# Mutating an antibody Fv against a Rhodospirillales ABM domain-containing protein

The target is an ABM domain-containing protein from Rhodospirillales: MVTEFADILVKPGMEQDFIAGAQKSKPLFLASKGCHGMSVQRLVEEPTRFVLLVQWESVAAHEAFRATEAFTQWRANVSACFEKPPQVWHGEVVI

The starting Fv, numbered sequentially along each chain, is: VH: EVQLVQSGAEVKKPGESLRISCKGSGYTFAYYFIEWVRQMPGKGLEWMGDILPLNSVTTYSPSFQGHVTISADKSISTAYLQWSSLKASDTAMYYCARPDGYDEWPFDYWGQGTLVTVSS VL: DIVMTQTPLSLPVTPGEPASISCKSSQSLLGRIKRINYLTWYLQKPGQSPQLLIYWASKRYSGVPDRFSGSGSGTDFTLKISRVEAEDVGVYYCQNTYTRPTTFGQGTKLEIK

Predicted structure:
């Protein structure tokens, strides 16, 4: 089990468009093989910045998702809102 | 195979309108940005702006805001670059290009270019 | 807007010899979390559209020969060609692929002398 993190900076004024696109995309993640959960958090200290949190069985499961039509739809639903390229990494629970 | 095919060369006079096109194939056109790039004769590359055809959200470079219109018709997999009134300074090669548009933004596919010549 | 400055603007080379092109950005292109540099290199061969060579400052695009390498971080970047071949002639551009508006360097014309 790993967590995908994506740091997403949104263009000022497009925050609600991003939230709507992410909400529309949640079923695409949850239907994907090896996905155990998906959420998006808005930074309290920086309201134009969001973090995508996805629970994957493995990094390989996440990488397989990126080759799917579901990923292409996720990208299309949200990428017009991006100020910068999202930075994507993985973590695993150690405590 | 991803391809971007642009409309043919244009010879125009100042004050005329013009719309050039970029047709995408080999992928789901609506889901990827189309970028427009100008190259004036003997000069470098200049990003003009882009569009996501799915929802027609456009971004313009400040240098081109108000001077051109970017649009798309996703039903025919085509993006457009348009002038309402051409100037001689619009003489250039115009490229369309496609980035990934997520965490990898390089332009990996380019159209062949459309040469626009504006002269009296 | 991030200004991209290339040097030299003209680069005559002898075939088989190395070439080096500098690109400097007015602001850092370094992403803070994964520490990726969002700097892209293109080659425009005579009469052709630009083609992608290197992205993330140092990663070669598929099909690009390994004689092309990119390096640098933050604001200072370099493209190197270890042994220039005749087919490498053209204009090289760096690009800020970190923020919009995305911006290009002025170009470096590589020529065989």
């Amino acid at each position: 089990m790993v967590t995908e993190f994506a740091d997403i900076l949104v263009k000022p004024g497009m925050e609600q468009d991003f939230i709507a696109g992410a909400q529309k995309s949640k079923p695409l993640f949850l239907a994907s093989k090896g996905c155990h959960g998906m959420s998006v958090q808005r930074l309290v200290e920086e309201p134009t910045r969001f973090v995508l949190l996805v629970q994957w069985e493995s990094v390989a499961a996440h990488e397989a998702f990126r080759a799917t039509e579901a990923f292409t739809q996720w990208r299309a639903n949200v990428s017009a809102c991006f100020e910068k390229p999202p930075q994507v990494w993985h973590g695993e629970v150690v405590i | 195979e991803v391809q971007l095919v642009q409309s043919g060369a244009e010879v125009k006079k100042p004050g005329e309108s013009l719309r050039i096109s970029c047709k995408g194939s080999g992928y789901t056109f609506a889901y990827y940005f189309i970028e427009w790039v100008r190259q004036m004769p003997g000069k470098g590359l200049e990003w003009m702006g882009d569009i996501l055809p799915l929802n027609s959200v456009t971004t313009y470079s400040p240098s081109f805001q108000g001077h051109v219109t970017i649009s798309a018709d996703k039903s025919i997999s085509t993006a457009y670059l348009q002038w309402s009134s051409l100037k001689a300074s619009d003489t250039a090669m115009y490229y369309c290009a496609r980035p990934d548009g997520y965490d990898e933004w390089p332009f990996d596919y380019w159209g062949q270019g459309t040469l626009v010549t504006v002269s009296s | 807007d991030i200004v991209m400055t290339q040097t030299p603007l003209s680069l005559p080379v002898t075939p088989g010899e190395p070439a080096s092109i500098s690109c400097k950005s007015s602001q850092s292109l370094l992403g803070r979390i994964k520490r990726i540099n969002y700097l892209t290199w293109y080659l425009q061969k005579p009469g052709q559209s630009p083609q992608l060579l290197i992205y993330w400052a140092s990663k070669r695009y598929s099909g690009v020969p390994d004689r092309f390498s990119g390096s640098g971080s933050g604001t200072d970047f370099t493209l190197k060609i270890s042994r220039v071949e005749a087919e490498d002639v053209g204009v090289y551009y760096c690009q800020n692929t970190y923020t919009r508006p995305t911006t290009f360097g002025q170009g470096t014309k590589l020529e065989i002398k």

All structures and binding changes here come from computational prediction, and none is measured in the lab.

## 1. Heavy p.Leu52Ile + p.Asp103Leu

Should heavy p.Leu52Ile + p.Asp103Leu be adopted, the target is predicted to be held far more weakly. In the starting design, heavy Leu52 (CDR-H2) rests against target Ala76, while heavy Asp103 (CDR-H3) forms a salt bridge with target Arg66 and touches Pro86. The variant cannot be placed reliably on the target. Losing the charge pair is a plausible cause, though the mutations are not separated. The starting design remains the template.

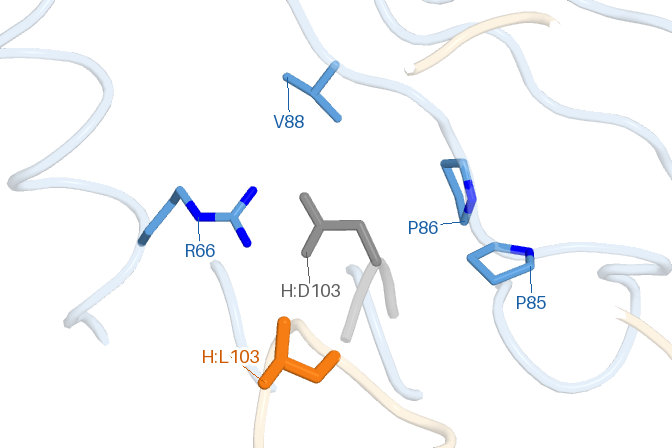
Heavy p.Asp103Leu is overlaid on the earlier pose, with the old side chain gray, the new one orange, and target Arg66, Pro85, Pro86 and Val88 blue. In every panel, a dashed line is a polar contact in that particular model; some don't hold up in repeat predictions, and the text doesn't count them.

## 2. Heavy p.Pro99Asn

The heavy p.Pro99Asn variant is predicted to bind more avidly than the template. Neither residue at this CDR-H3 position makes a lasting target contact, but its neighbours shift. The heavy Gly101 backbone gains a hydrogen bond to target Ser79, heavy Asp100 loses its salt bridge with target Arg75, and heavy Tyr102 leaves target Pro86. Removing proline's backbone restraint may let the loop settle differently. This variant becomes the template.

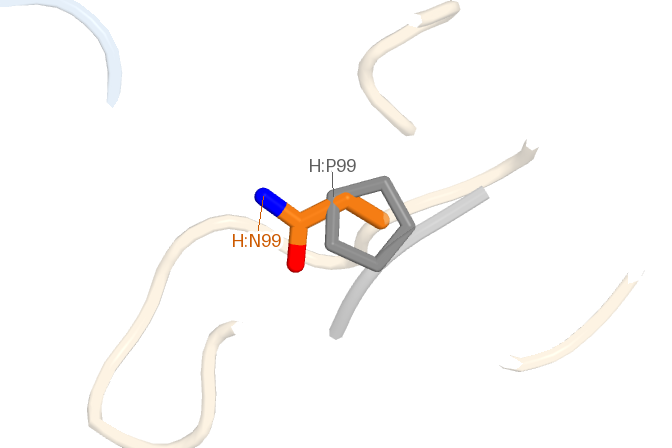
Heavy p.Pro99Asn is shown with no target residue near enough to draw.

## 3. Heavy p.Tyr32Asp

Against the target, the heavy p.Tyr32Asp variant is modelled to perform far worse than the template. Heavy Tyr32 (CDR-H1) lies against target Arg75, and with aspartate no dependable binding mode emerges. An acid near arginine sounds attractive, but the short side chain probably cannot replace the broad surface that a ring offers.

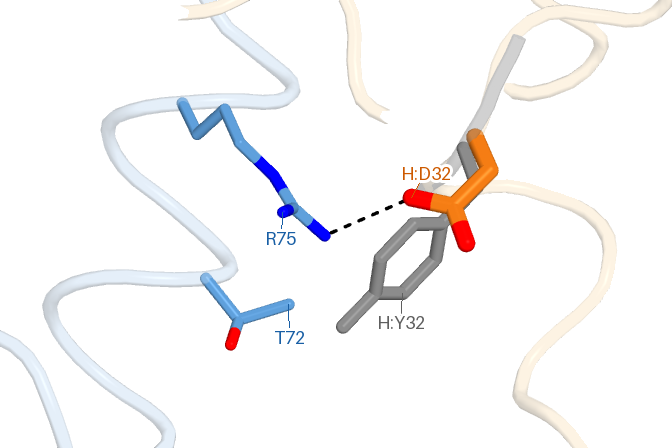
Heavy p.Tyr32Asp appears beside target Thr72 and Arg75.

## 4. Heavy p.Asp103Leu + light p.Gly31Gln

Our model suggests that heavy p.Asp103Leu + light p.Gly31Gln severely hinders recognition of the target. In the template, heavy Asp103 pairs with target Arg66, and light Gly31 (CDR-L1) just grazes target Gln87. The variant's placement is uncertain. Leucine cannot keep the salt bridge, and glutamine adds bulk where there is no side chain, so either could be responsible.

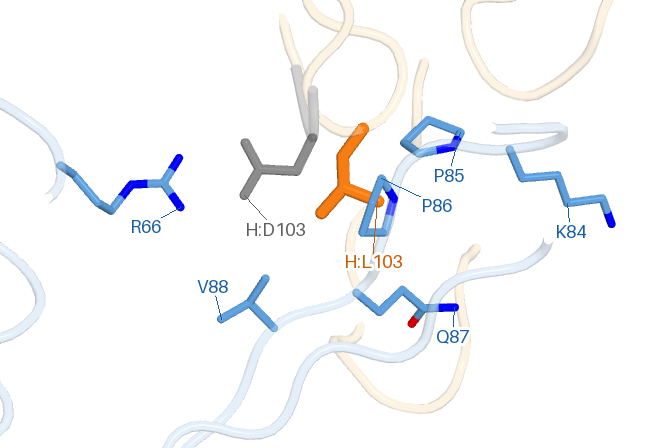
Heavy p.Asp103Leu is overlaid on the earlier pose near target Arg66 and Lys84 through Val88.

## 5. Heavy p.Tyr31Gln + p.Tyr32Gln

The CDR-H1 pair heavy p.Tyr31Gln + p.Tyr32Gln greatly weakens predicted binding. Heavy Tyr31 covers Thr72, Gln73 and Ala76 on a target helix, and heavy Tyr32 meets target Arg75. With both rings gone, the model finds no convincing complex. Glutamine can hydrogen bond, but it presumably supplies too little flat packing surface at one or both positions.

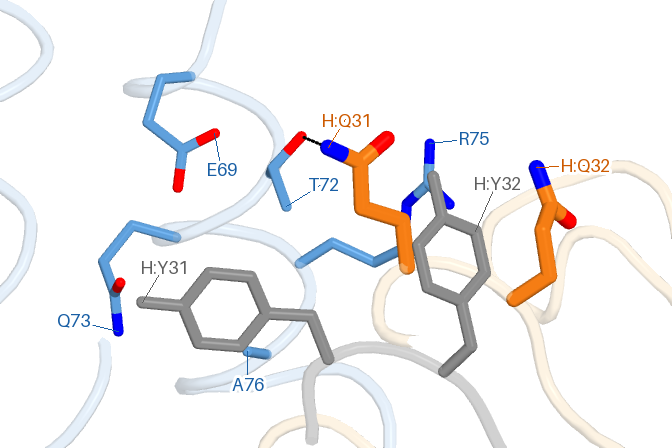
Heavy p.Tyr31Gln + p.Tyr32Gln is shown with target Thr72, Gln73, Arg75 and Ala76.

## 6. Heavy p.Tyr31Lys + p.Leu52Phe

With heavy p.Tyr31Lys + p.Leu52Phe, the target is expected to be held more tightly. Heavy Lys31 gives up tyrosine's contact with target Thr72 but keeps Ala76, and hydrogen bonds to Gln73 and, through the backbone, to Arg75. Heavy Phe52 spans target Ala76 and Ala80, where leucine reaches only Ala76. Small alanines plausibly leave room for a ring to lie along the helix.

Elsewhere, light Arg32 gains a salt bridge with target Asp7 and a backbone hydrogen bond to Gln87. Heavy Gly101 loses its bond to target Ser79, and light Thr99 leaves target Lys84. Neither mutation can take the credit alone, and both enter the template.

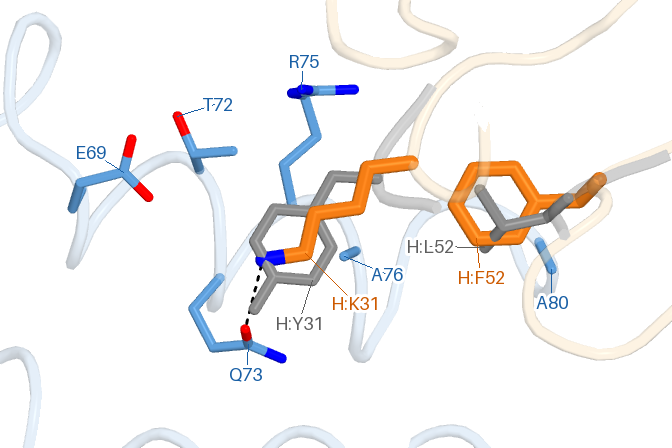
Heavy p.Tyr31Lys + p.Leu52Phe is shown with target Gln73, Arg75, Ala76 and Ala80.

## 7. Heavy p.Tyr32Trp + p.Tyr102Met

The heavy p.Tyr32Trp + p.Tyr102Met variant is predicted to bind far less avidly than the template. Heavy Tyr102 (CDR-H3) nestles among target Phe71, Trp74, Arg75 and Phe82 and hydrogen bonds to Trp74. Methionine has neither the ring nor the hydroxyl, while tryptophan at heavy 32 may be too large beside target Arg75. No trustworthy pose is available to distinguish these explanations.

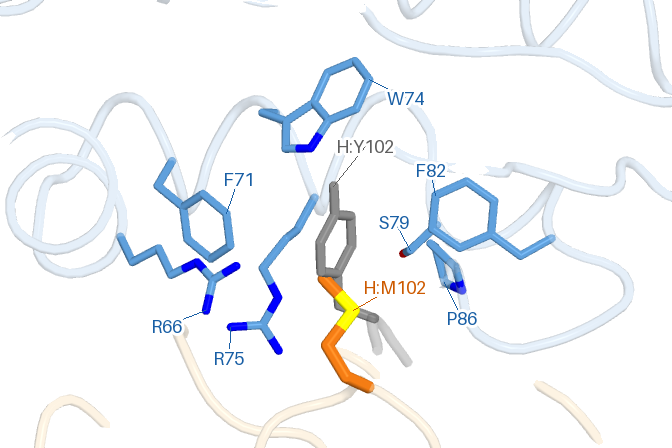
Heavy p.Tyr102Met is shown among target Phe71, Trp74, Arg75 and Phe82.

## 8. Light p.Gly31Leu + p.Tyr98Trp

The light p.Gly31Leu + p.Tyr98Trp variant performs much worse than the template in the prediction. Light Leu31 now presses against target Gln87, but light Trp98 (CDR-L3) only skims target Lys84, Pro85 and Gln87, whereas tyrosine sits against Lys84. Light Lys34 gains contact with target Trp89, yet light Arg32 loses its bonds to target Asp7 and Gln87. A disturbed CDR-L1, poorer CDR-L3 packing or both could explain the drop.

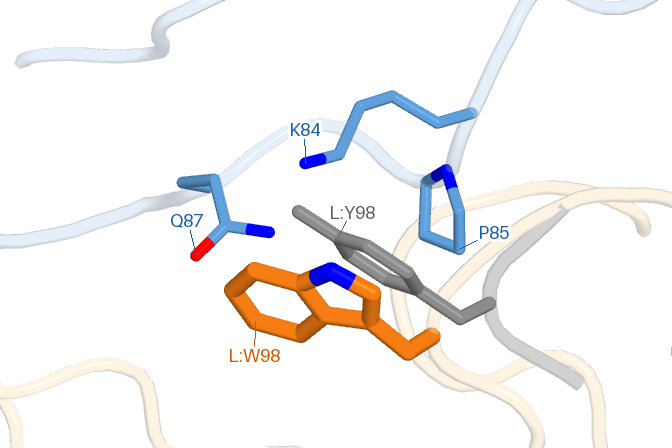
Light p.Tyr98Trp appears beside target Lys84, Pro85 and Gln87.

## 9. Heavy p.Phe52Val + p.Tyr102Val

Our model suggests that heavy p.Phe52Val + p.Tyr102Val strongly hinders recognition. Short, branched valines replace the ring over target Ala76 and Ala80 and the ring among target Phe71, Trp74 and Phe82. The Fv no longer has a well-defined position, probably because valine lacks the reach to fill one or both sites.

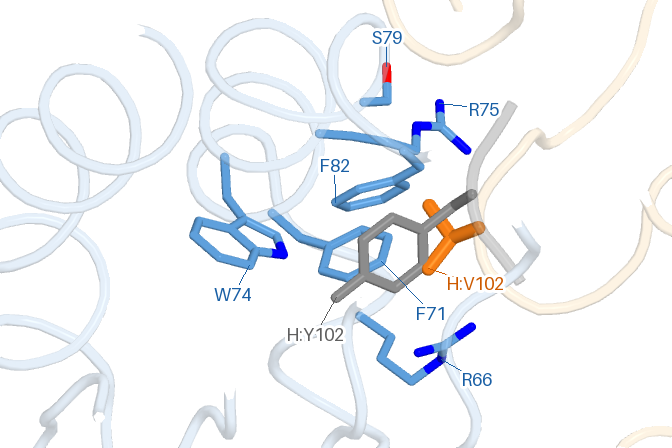
Heavy p.Tyr102Val is shown with target Phe71, Trp74, Arg75 and Phe82.

## 10. Heavy p.Phe33Arg

The CDR-H1 mutation heavy p.Phe33Arg sharply weakens computed binding. Heavy Phe33 leans on target Ser79, and arginine trades that packing for a hydrogen bond. Neighbouring contacts rearrange: heavy Lys31 and Leu54 pick up target Thr72, but Lys31 loses target Gln73 and Ala76, and heavy Tyr32 comes off target Arg75. The phenyl ring seems to help keep CDR-H1 aligned on the helix.

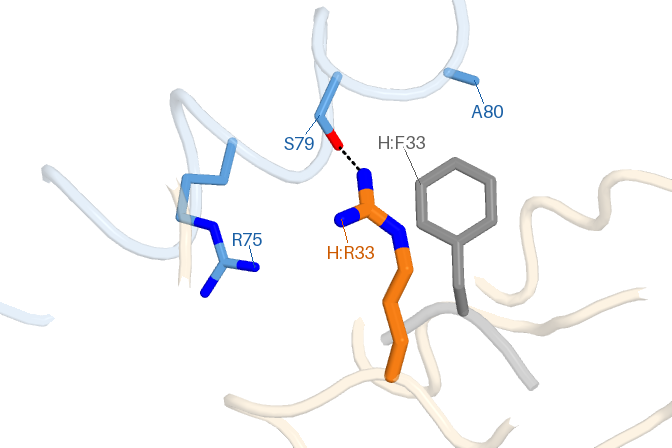
Heavy p.Phe33Arg appears with target Arg75, Ser79 and Ala80.

## 11. Light p.Gly31Ser

Should light p.Gly31Ser be adopted, the target is expected to be held much more weakly. Serine packs against and hydrogen bonds to target Gln87, which glycine hardly reaches. Across the interface, however, heavy Lys31 loses its bond to target Gln73 and heavy Asp103 leaves target Pro86. These contacts do not readily explain so large a drop. Glycine may allow a loop shape or close approach that side chains disturb.

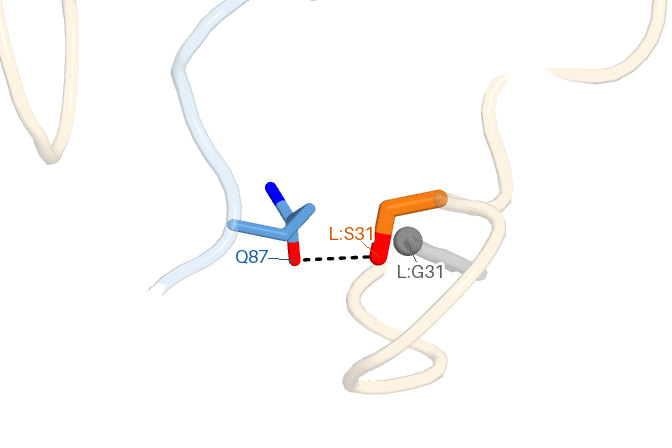
Light p.Gly31Ser is shown next to target Gln87.

## 12. Heavy p.Tyr102Phe

The heavy p.Tyr102Phe variant is predicted to bind far less avidly than the template. Only the hydroxyl is removed, yet the model can no longer settle on a complex. This suggests that the hydrogen bond to target Trp74 matters greatly, and that a ring against target Phe71 and Phe82 is insufficient by itself.

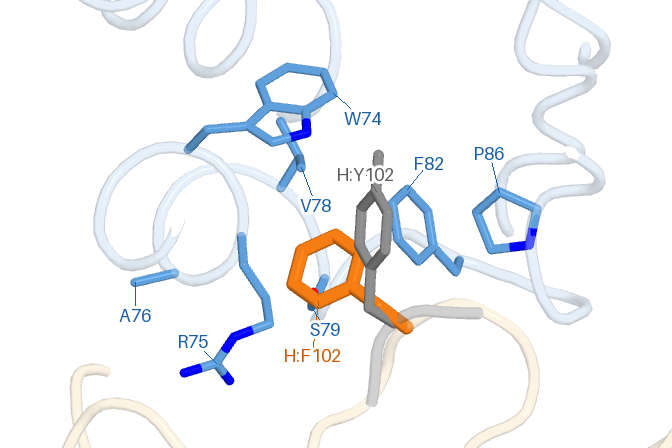
Heavy p.Tyr102Phe is overlaid on the earlier pose near target Trp74, Arg75, Val78 and Phe82.

## 13. Heavy p.Tyr32His + p.Asp103Glu

Against the target, heavy p.Tyr32His + p.Asp103Glu is computed to perform far worse than the template. Heavy Glu103 keeps the salt bridge with target Arg66, while its packing moves from Pro86 to Val88. Heavy His32 only brushes target Arg75, heavy Asp100 stops packing there, and light Arg32 loses its backbone bond to target Gln87. New contacts from heavy Tyr102 and light Thr99 do not compensate. Thinner coverage of target Arg75 or the longer acid may be the cost.

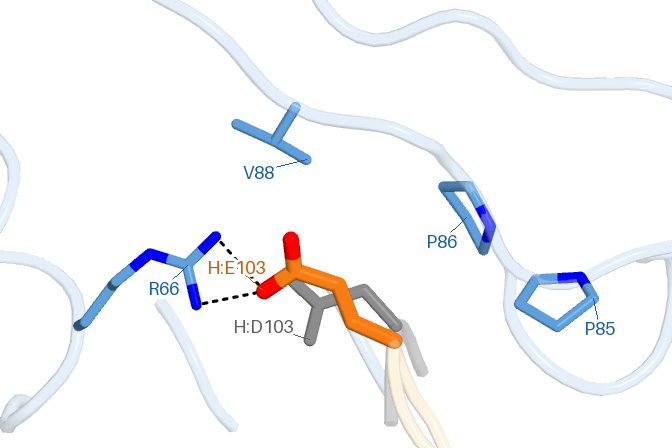
Heavy p.Asp103Glu is shown with target Arg66, Pro85, Pro86 and Val88.

## 14. Heavy p.Tyr102Ser

Our model suggests that heavy p.Tyr102Ser greatly hinders recognition. No reliable docking arrangement remains. Serine keeps a hydroxyl, but it is presumably too short to reach target Trp74 or fill the space by Phe71 and Phe82. Together with the phenylalanine result, this argues that the site needs both ring and hydroxyl.

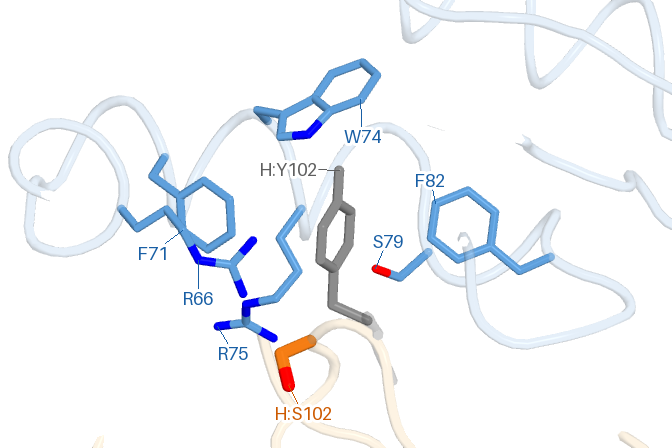
Heavy p.Tyr102Ser is overlaid on the earlier pose among target Phe71, Trp74, Arg75 and Phe82.

## 15. Heavy p.Tyr32Lys + p.Asp103Phe

The double mutation heavy p.Tyr32Lys + p.Asp103Phe drastically weakens predicted binding. Lysine puts a positive charge where tyrosine meets target Arg75, and phenylalanine removes the acid paired with target Arg66. Both changes look unsuited to this basic surface, although the modelled complex is too uncertain to show which matters more.

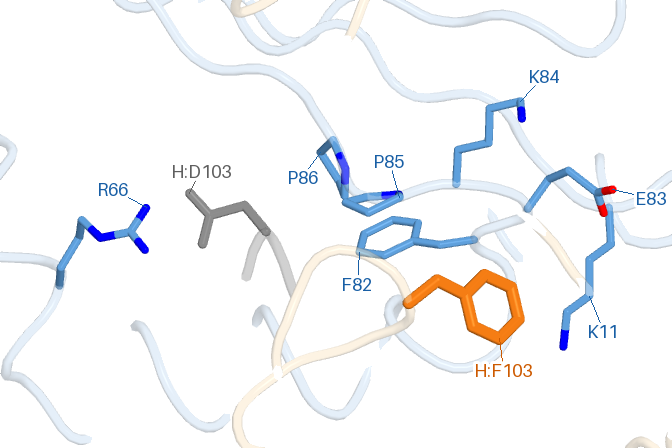
Heavy p.Asp103Phe is overlaid on the earlier pose near target Arg66 and Phe82 through Pro86.

## 16. Heavy p.Glu104Thr + light p.Ile36Tyr

With heavy p.Glu104Thr + light p.Ile36Tyr, the target is predicted to be held more tightly. Heavy position 104 (CDR-H3) has no persistent target contact before or after. Light Tyr36 (CDR-L1) just reaches target Val88, whereas isoleucine has no stable contact. Nearby, light Arg35 gains packing against target Trp89, while heavy Asp103 loses target Pro86. The benefit may come indirectly through loop positioning, and cannot be assigned to either mutation. Both join the template.

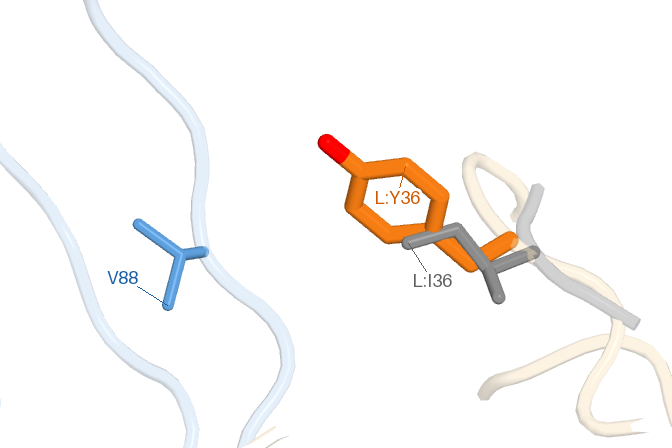
Light p.Ile36Tyr appears beside target Val88.

## 17. Heavy p.Phe52Lys + light p.Gly31Ala

The heavy p.Phe52Lys + light p.Gly31Ala variant is expected to bind much less avidly than the template. Heavy Lys52 hydrogen bonds to target Ser79 and keeps Ala80, but no longer covers Ala76. Heavy Lys31 and Asp100 lose their backbone bonds to target Arg75. Light Ala31 gains packing against target Gln87 as light Tyr38 loses it. Either the missing ring or the added methyl could unsettle the fit, and the template stays unchanged.

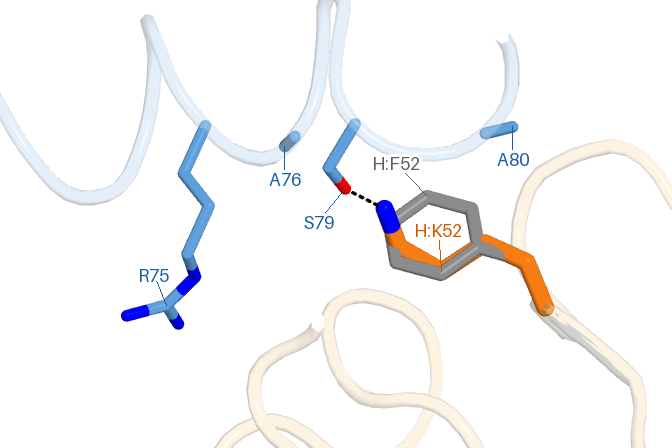
Heavy p.Phe52Lys is shown with target Arg75, Ala76, Ser79 and Ala80.

## The final design and what the target wants

The best design is variant 16, which is predicted to be far better than the start. It carries heavy p.Tyr31Lys + p.Leu52Phe + p.Pro99Asn + p.Glu104Thr and light p.Ile36Tyr.

Its sequence is: VH: EVQLVQSGAEVKKPGESLRISCKGSGYTFAKYFIEWVRQMPGKGLEWMGDIFPLNSVTTYSPSFQGHVTISADKSISTAYLQWSSLKASDTAMYYCARNDGYDTWPFDYWGQGTLVTVSS VL: DIVMTQTPLSLPVTPGEPASISCKSSQSLLGRIKRYNYLTWYLQKPGQSPQLLIYWASKRYSGVPDRFSGSGSGTDFTLKISRVEAEDVGVYYCQNTYTRPTTFGQGTKLEIK

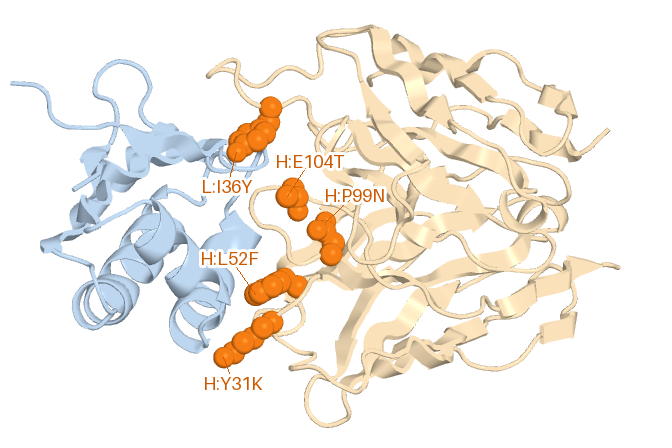
The final complex shows the target in pale blue and the binder in pale orange, with side chains that differ from the start as orange spheres.

The predictions most clearly favor tyrosine at heavy 102, with its ring among target Phe71, Trp74, Arg75 and Phe82 and its hydrogen bond to Trp74. They also favor keeping heavy Asp103 opposite target Arg66, although that position only ever changes alongside another.

Along the target helix, they favor aromatic packing: heavy Tyr32 on target Arg75, heavy Phe33 on target Ser79, and heavy Phe52 over target Ala76 and Ala80. The support for Phe52 is shared with heavy Lys31, which hydrogen bonds to target Gln73.

The target's Lys84 to Trp89 stretch is covered by large side chains, namely heavy Trp105 and light Ile33, Arg35, Tyr38 and Tyr98, while light Arg32 pairs with target Asp7. Light 31 is best left as glycine, since every variant with a side chain there fares far worse, though only serine is tested alone.

The predictions argue against trading the rings at heavy 32, 33 or 102 for charged or small polar groups, even where a new bond looks possible. They favor keeping those anchors and exploring loop positions with little direct target contact, such as heavy 99 and 104 and light 36.